# Reshaping a minibinder for octanoyltransferase LipM

Our target is octanoyltransferase LipM from an unclassified member of Candidatus Omnitrophota, possibly one domain of it: MRTFRLIRSRPASAVYNMALDEKIFFRFMKDGIPVFRIYSWQSPSFTYGVSQKNPGREIVLSQCAKDGVYLAKRMTGGGILFHNDEITYSLSCSKEDVGEKKEVFVSYRNICAFLISFYRALGLDPSFALERKDFNKHCAAHPLCSASREKYDIVINGKKIGGNAQRRNKQAIFQHGSIPISIDFDLMSRYIRFLPKEVYIETTSLSRELKRMPARGILEEKLIEAVKDSFGINFIEEEEPVHEALMA

And here is our starting minibinder, 93 residues long: MDDDYDDEDLEEIVFDLLEEYADEVIFGNGSDVIFTLSEEEAKKVLEYSDIILELLESLGDEPPRIYLDVDPNMKDPFDRFAKNDNVVVRERE

Predicted structure:
């Protein structure tokens, strides 16, 4: 049974979180020890993918600066993501560590299976979007990707929940994603120039789907068990590594 | 024989072929997938260009946006792939 390191981070800034994810991924490429990290955001935050050239076209940067909302670049793909009340995870591993040696989309779908197990353990009925008979793409490519629906997105009651992004090479896989606890549309609209109507009607969160919201610690325990079962692994808990570039 | 394939199988075939030669594959929310190719790997992909283009044309409605990030000297040879509306050829960073 393979052993991963488990890191539980305190809430941190967008810059810190993205830098730490990158440090952990490069550490994995050097020592081969896979890591699953659970984290969250100290304030509302934006991240944007490697292909996003000018997030200021979509984000009201002056209001972000005034309110302490920060932006950070991800090393993964996709558009602009808003992070607030969520559980965020990252995974740094080899294909063999997660039992996958195959094709990029089959591998991605199979890695995301722990999220399916997690939502089912909460009593929800998740599926991948393409598994629905009414699968359809509703919005054009929009920089705010939470409004998009792709075939491997996870759907509950016809609505997208969270989102995931991946970077892989011959040696390693890095994947991270969000599990939204709640979505504050009024807050989002303060920082986003045009919030698509699709975000309001086609996305969901745990608080909208669950009758009773478990404590965060219970959610994290269920997430940890879902990952262990899905990949057939153990965890050894590790303290968060120090990133000196972020100590200032 | 001609109805043994569906769009999901063809998409996976073309992406598997591109991944075989890619240094990195990068994707996230949305349909965009980025394949980065060194000069040597880009030359090998060009050897398969006719079949790759055929597979891309066989994809169904609303296929993913594909970015082919290549070394600067490979951009002009790769521009033939951009004839497909879902393919964007770029210089890798």
């Amino acid at each position: 049974m393979r052993t991963f390191r488990l890191i539980r981070s305190r809430p941190a800034s967008a810059v810190y979180n993205m830098a730490l994810d990158e440090k952990i991924f490069f550490r994995f490429m050097k020592d081969g020890i896979p890591v699953f990290r659970i984290y969250s955001w100290q304030s509302p935050s934006f991240t944007y993918g490697v292909s996003q050239k000018n997030p200021g076209r979509e984000i009201v940067l002056s209001q972000c600066a005034k309110d302490g909302v920060y932006l950070a670049k991800r090393m993964t793909g996709g558009g602009i993501l808003f992070h607030n009340d969520e559980i965020t995870y990252s995974l740094s591993c080899s294909k063999e560590d997660v039992g996958e040696k195959k094709e990029v989309f089959v591998s991605y779908r199979n890695i995301c299976a722990f999220l399916i197990s997690f939502y089912r353990a909460l009593g929800l009925d998740p599926s991948f979007a393409l598994e629905r008979k009414d699968f359809n793409k509703h919005c054009a490519a929009h920089p705010l990707c939470s409004a998009s629906r792709e075939k491997y997105d996870i759907v509950i009651n016809g609505k997208k929940i969270g989102g995931n992004a991946q970077r892989r090479n011959k040696q390693a896989i890095f994947q991270h994603g969000s599990i939204p606890i709640s979505i504050d549309f009024d807050l989002m609209s303060r920082y986003i120039r045009f919030l698509p109507k699709e975000v309001y009607i086609e996305t969901t969160s745990l608080s909208r789907e669950l009758k009773r919201m478990p404590a965060r610690g219970i959610l994290e325990e269920k997430l940890i068990e879902a990952v262990k079962d899905s990949f057939g692994i153990n965890f050894i808990e590790e303290e968060e590594p120090v990133h000196e570039a972020l100590m200032a | 024989m001609d109805d043994d394939y569906d769009d999901e199988d063809l998409e996976e075939i073309v992406f598997d072929l591109l991944e075989e030669y890619a240094d990195e594959v990068i994707f996230g929310n949305g349909s965009d997938v980025i394949f980065t190719l060194s000069e040597e790997e880009a030359k090998k992909v060009l050897e398969y260009s006719d079949i790759i283009l055929e597979l891309l044309e066989s994809l169904g409605d609303e296929p993913p946006r594909i970015y082919l990030d290549v070394d600067p000297n490979m951009k002009d040879p790769f521009d033939r792939f951009a004839k497909n509306d879902n393919v964007v050829v770029r210089e890798r960073e």

Let's walk around the site. The binder's first strand, residues 24 to 27, pairs backbone to backbone with the target strand carrying Q166 and R168, and the loop that follows reaches target N164 and E150. The binder's first helix lies across a hydrophobic patch, target V104 and F105, and extends acidic side chains toward target K95, K151 and R168.

Every structure and every shift in binding here is a computer prediction, with no measurement behind it. Each design is made from the best one so far, which we'll call the parent, and is compared with it. Changes always refer to the binder.

## E11M+E24D+S31L

Under E11M+E24D+S31L, predicted affinity for the target goes down. On the helix, E11 has a salt bridge to target K151, whereas methionine finds no lasting partner. On the strand, D24 keeps the bridge to target R167. In the loop, leucine rests against target A141, giving up serine's packing and backbone hydrogen bond with target E150. The lost polar contacts may be the cost, though we can't separate the changes.

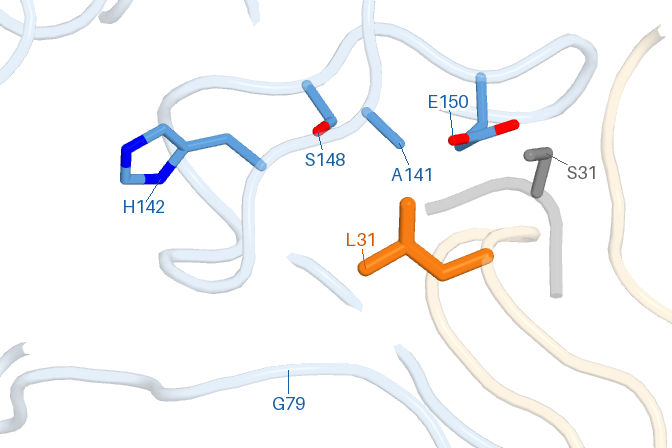
S31L near target A141, S148 and E150, with the old side chain gray, the new one orange and target residues blue. Here and below, any dashes link polar atoms that lie close in one sampled model; the discussion ignores those that don't recur across predictions.

## G28N+N29A

Versus the parent, the G28N+N29A variant is predicted to be the weaker binder. In the loop, N28 leans on target A165, which glycine only brushes. Position 29 leaves target C145, G163 and N164 for Y108, Y152 and D153, and binder F27 loses its backbone bond to target G77. That suggests a rearranged loop that disturbs the neighboring strand.

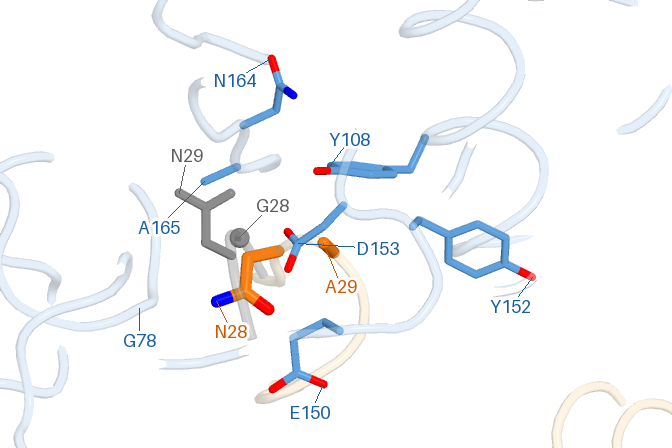
G28N+N29A among target Y108, Y152, N164 and A165, with the old binder laid onto the new pose.

## F15Y+E24A

Applied to the parent, F15Y+E24A is expected to disfavor binding. Tyrosine on the helix meets target F105, just as phenylalanine does. Alanine, however, has no charge to offer target R167, so that salt bridge disappears, and binder E20 also loses its backbone bond to target K170. The missing bridge is a plausible cause, but the added hydroxyl may matter too.

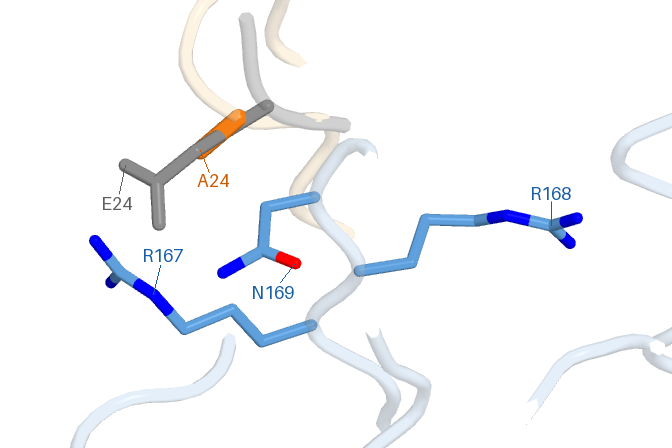
E24A beside target R167, R168 and N169.

## F15N+Y21F+A22K

The F15N+Y21F+A22K variant's predicted grip on the target is far looser than before. It can't be placed reliably, so we have only the parent's contacts to go on. There, F15 lies against target F105, while Y21 and A22, where the helix ends, just graze target K170. Polar asparagine probably suits the hydrophobic patch poorly, and a new lysine near K170 could add repulsion.

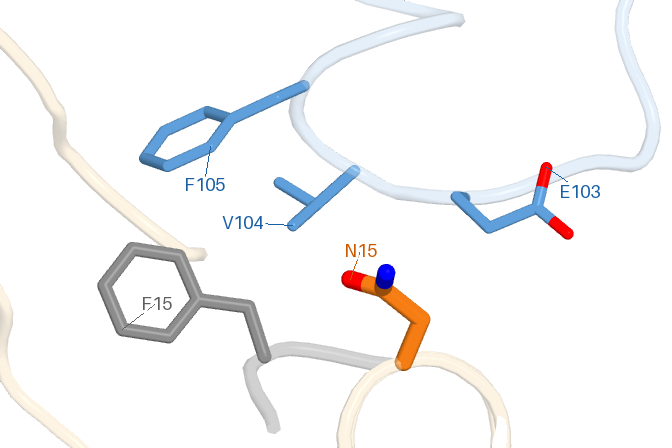
F15N laid onto the parent's pose, near target E103, V104 and F105.

## F15V+V25I+S31E

Computed binding by the F15V+V25I+S31E variant surpasses that of the parent. V15 touches both V104 and F105 on the target, where phenylalanine reaches only F105. I25 keeps valine's backbone pairing and packing with target R168, while E31 lets go of target E150.

The neighbors adjust as well. Binder D9 gains a salt bridge to target K151, binder E12 meets target Y152, and binder I26 meets target V50, although binder E19 loses its bridge to target R168. A compact hydrophobic residue at 15 may seat the helix better, but the credit belongs to the set. We carry all three changes forward as the new parent.

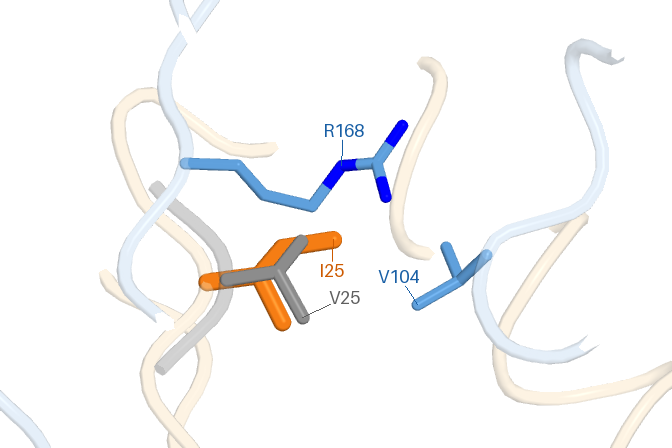
V25I beside target V104 and R168.

## D16F+I25D+G28S

Under D16F+I25D+G28S, modelled affinity goes down sharply, and no trustworthy arrangement of the complex emerges. In the parent, D16 hydrogen-bonds to the backbone of target V104, which a phenylalanine side chain cannot do. I25D puts a charge where a hydrophobic side chain lies along target R168, and G28S adds bulk near target G77 and A165. Any of these could contribute.

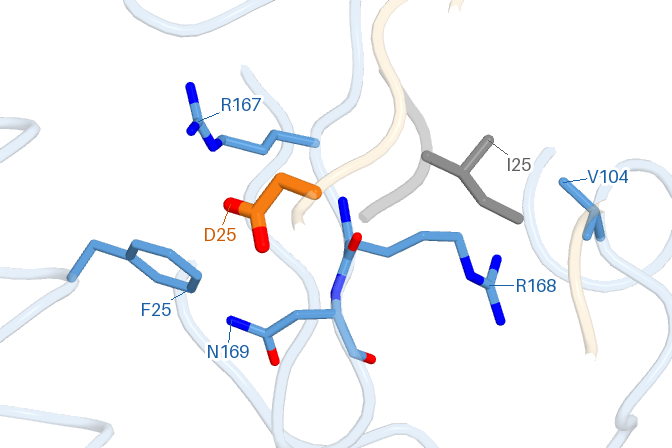
I25D laid onto the parent's pose, near target V104, R167 and R168.

## E11D+E24P+R90A

Versus the parent, E11D+E24P+R90A is expected to be much the weaker binder. That is despite D11 forming salt bridges with target K137 and K151, where this parent's E11 hardly makes contact. R90A, on the fourth strand, removes only a glancing touch with target S51. Proline at 24 is the likeliest suspect: it gives up the bridge to target R167, and its ring constrains the backbone at the start of the pairing strand.

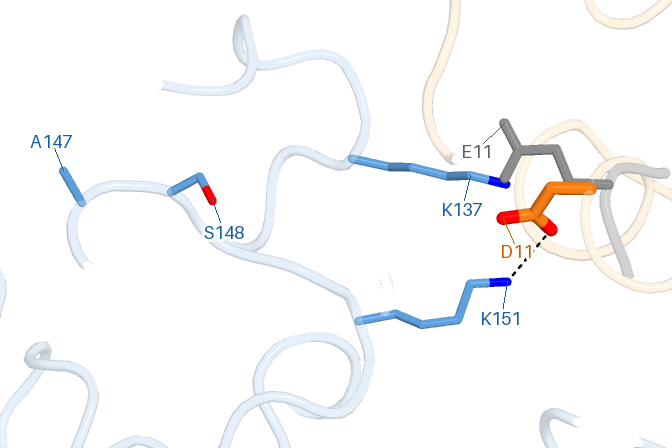
E11D near target K137, S148 and K151.

## F27I+P64M

Applied to the parent, F27I+P64M is predicted to strongly disfavor binding. Notice how much F27 does. It nestles among target V104, F105, Y108 and Q166, while its backbone bonds to G77 and Q166. Isoleucine keeps only the Q166 contacts. M64, at a loop position previously without a steady partner, reaches target F105, but apparently that cannot make up for the missing ring.

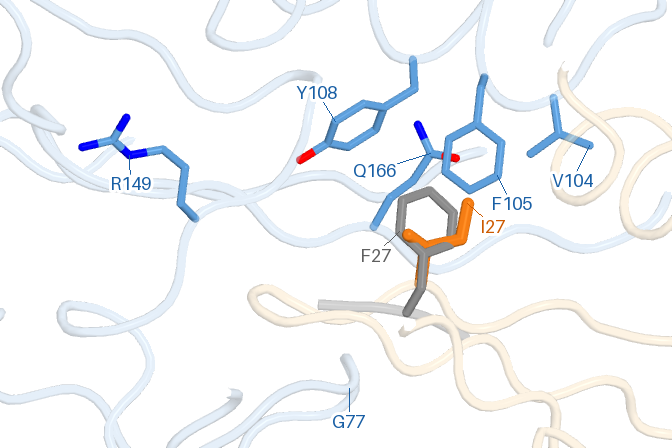
F27I among target V104, F105, Y108 and Q166.

## E24D+E31S

The E24D+E31S variant's modelled grip is about as tight as before. Aspartate preserves the salt bridge to target R167, and position 31 only skims the target as either glutamate or serine. So the shorter acid seems acceptable at 24, which hints that the trouble in our first design lies with E11M or S31L. We keep the parent.

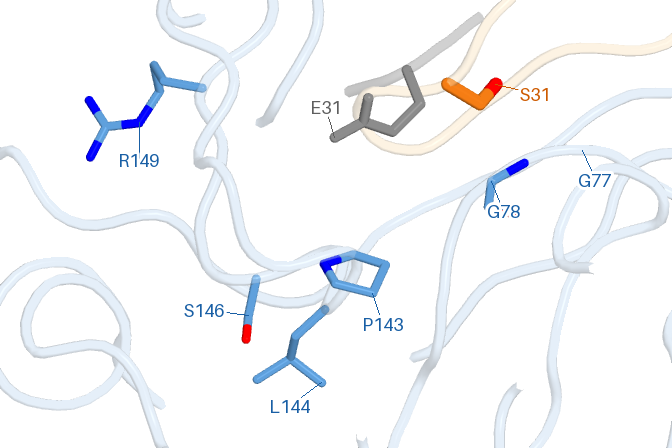
E31S near target G77, G78 and R149.

## A22L+P63A

Predicted binding by the A22L+P63A variant trails far behind that of the parent, and its position on the target is uncertain. Both changes are in loops. In the parent, the backbone of A22 hydrogen-bonds to target K170, and P63 has no regular contact. Leucine could make the same backbone bond, so the contacts alone don't explain this loss.

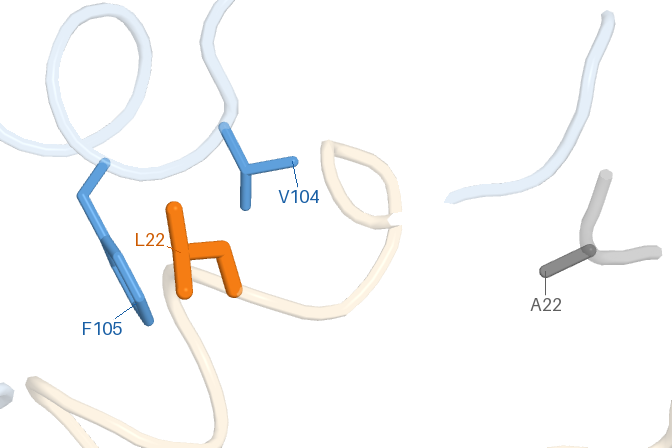
A22L laid onto the parent's pose, with target V104 and F105 drawn.

## I26Y+N29G

Under I26Y+N29G, computed affinity goes up. On the strand, tyrosine retains isoleucine's contacts with target V50, T76 and R167 and extends to M75. In the loop, glycine gives up the backbone bond to target N164 and the packing against G163. Elsewhere, binder E8, E24 and I34 settle against target K151, N169 and S51, respectively, while binder D9 loses its salt bridge.

The broad ring may cover this surface more fully, and glycine's flexibility may help it settle, though neither change is tested alone. Both go forward into the new parent.

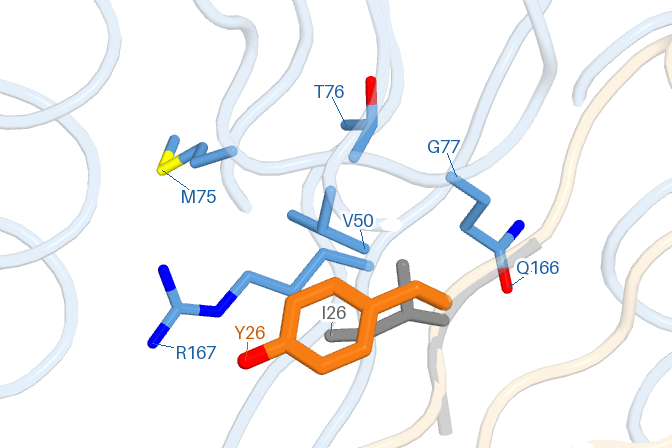
I26Y among target V50, M75, T76 and R167.

## Y21L+F27L

Versus the parent, Y21L+F27L is modelled as by far the weaker binder. It sits on the target in a different way. L27 lies against target L130, away from all of phenylalanine's partners, and L21 loses tyrosine's faint contact with target K170. As with isoleucine, an aliphatic side chain at 27 seems a poor substitute for the flat ring, though Y21L may share the blame.

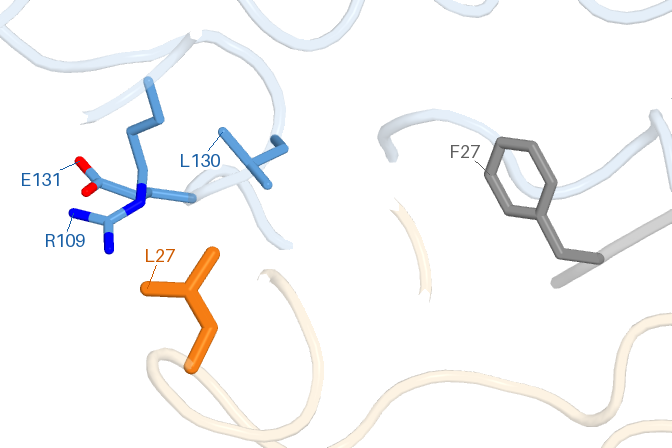
F27L near target R109, L130 and E131, with the old binder laid onto the new pose.

## Y26L+F27Y

Applied to the parent, Y26L+F27Y is expected to disfavor binding heavily. We get no dependable placement from which to read new contacts. Leucine removes the ring that spans target V50, M75, T76 and R167, while tyrosine brings a hydroxyl toward the largely hydrophobic pocket of target V104, F105 and Y108. Altering both neighbors may loosen both faces of the strand.

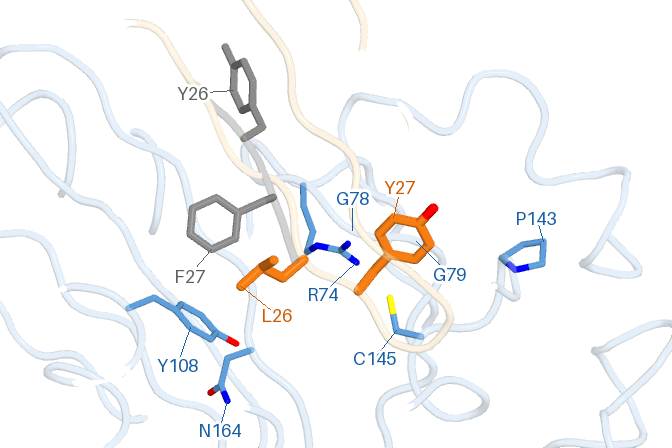
Y26L+F27Y laid onto the parent's pose, with target R74, G78, Y108 and N164 drawn.

## E19D+Y21L+F27L

The E19D+Y21L+F27L variant's predicted grip is much looser than the parent's, with no convincing bound structure. E19D shortens a helix side chain that bridges to target K95 and R168 and rests on V104. That could strain the bridges, but Y21L+F27L already fares very poorly without it, so we learn little about position 19 itself.

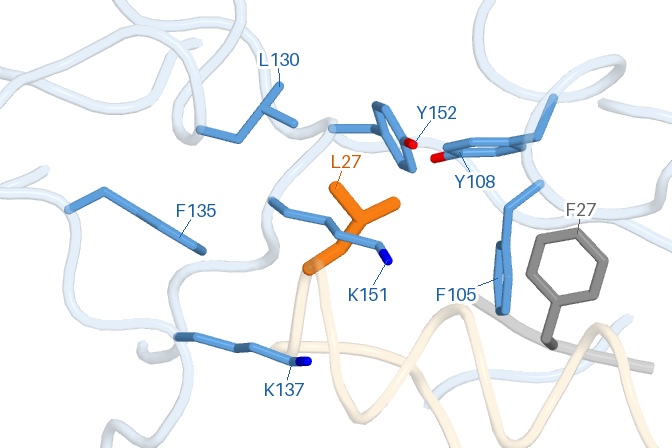
F27L laid onto the parent's pose, with target F105, Y108, L130 and Y152 drawn.

## V15W+F27Y

Modelled binding by the V15W+F27Y variant trails that of the parent. Tryptophan keeps valine's contact with target F105 but loses V104. Y27 still sits among target V104, F105 and Y108 and pairs with Q166, yet its backbone bond to G77 is gone. The binder shifts, and its E8 and E12 lose, respectively, packing and a salt bridge with target K151. Extra bulk at two positions facing the same patch may push the helix out of place.

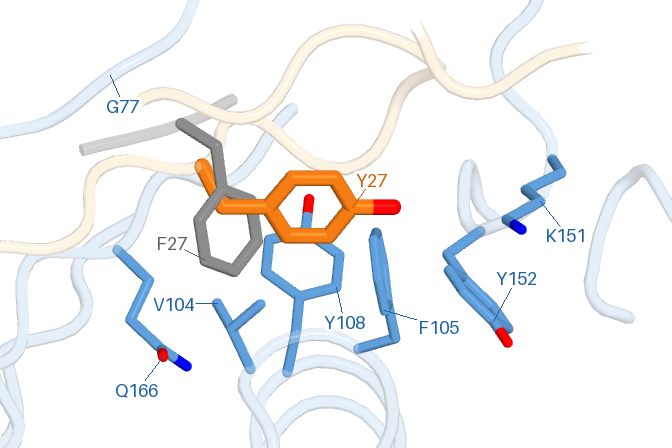
F27Y among target G77, V104, F105, Y108 and Q166.

## G29S+D32H

Under G29S+D32H, predicted affinity holds roughly steady. Serine restores the loop's backbone bond to target N164, while binder F27 loses its bond to target G77, perhaps an even trade. On the second strand, D32 scarcely reaches target S51, and histidine makes no lasting contact. The parent stays.

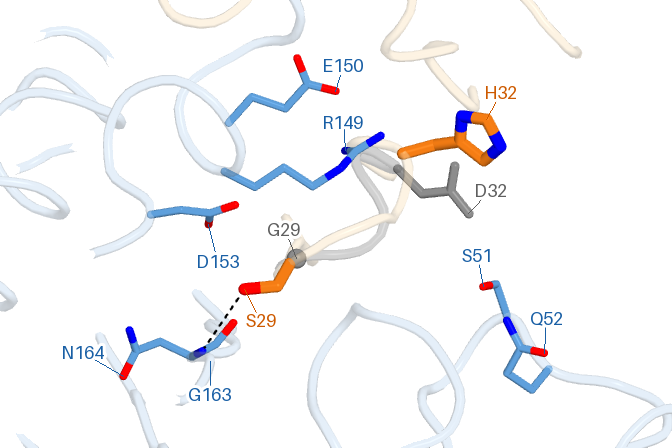
G29S+D32H near target S51, E150 and N164.

## D16N+E19D+Y21L

Versus the parent, D16N+E19D+Y21L is predicted to be a far weaker binder, and it can't be positioned with any certainty. D16N removes the charge from a side chain that bonds to the backbone of target V104. E19D shortens the reach toward target K95 and R168. Y21 hardly meets the target, but might support the end of the binder's own helix. We can't tell which matters most.

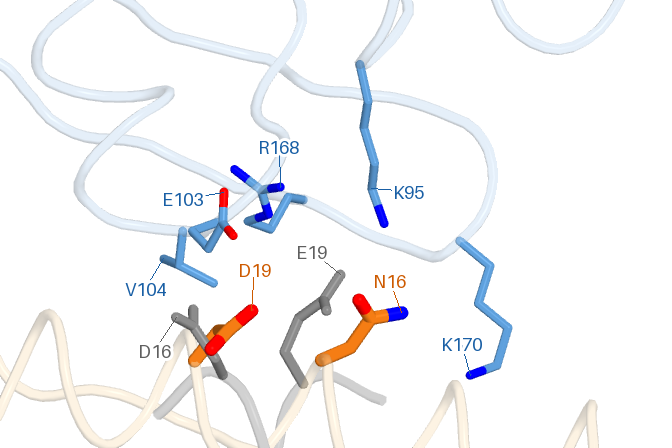
D16N+E19D laid onto the parent's pose, near target K95, E103, V104 and R168.

## What LipM asks of a binder

The best design overall is F15V+V25I+I26Y+N29G+S31E. It is predicted to bind better than the start, and its interface is modelled with confidence.

Here is its sequence: MDDDYDDEDLEEIVVDLLEEYADEIYFGGGEDVIFTLSEEEAKKVLEYSDIILELLESLGDEPPRIYLDVDPNMKDPFDRFAKNDNVVVRERE

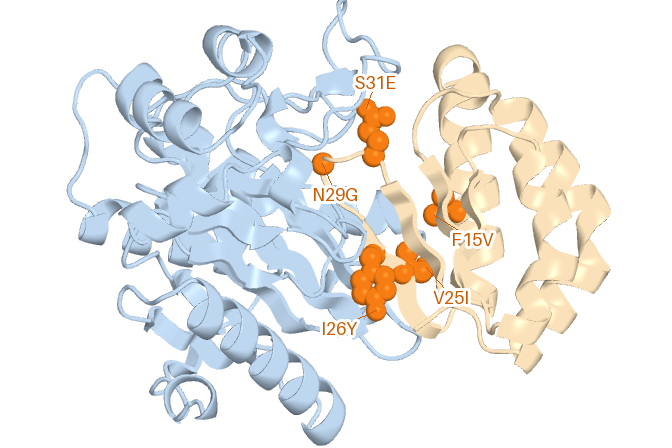
The whole final complex, with the target pale blue, the binder pale orange and side chains that differ from the start as orange spheres.

So what should we take away? Every change comes with others, so these lessons are inferences. The predictions favor a binder strand paired with target Q166 and R168. Along it, they favor an acid at 24 for target R167, a branched hydrophobic residue at 25, tyrosine at 26 over target V50, M75 and T76, and above all phenylalanine at 27 against target V104, F105 and Y108. Every design with isoleucine, leucine or tyrosine there loses ground.

On the binder's helix, they favor a compact hydrophobic residue at 15, aspartate at 16 for the backbone of target V104, and glutamates at 12 for target K151 and at 19 for target K95 and R168. The binder's loop is more forgiving, accepting glycine or serine at 29 and glutamate or serine at 31.

And they argue against replacing binder G28, removing the acid at 24, putting an acid at 25, or disturbing binder Y21 and A22. New contacts at the edge of the site are not expected to make up for weakening the central strand.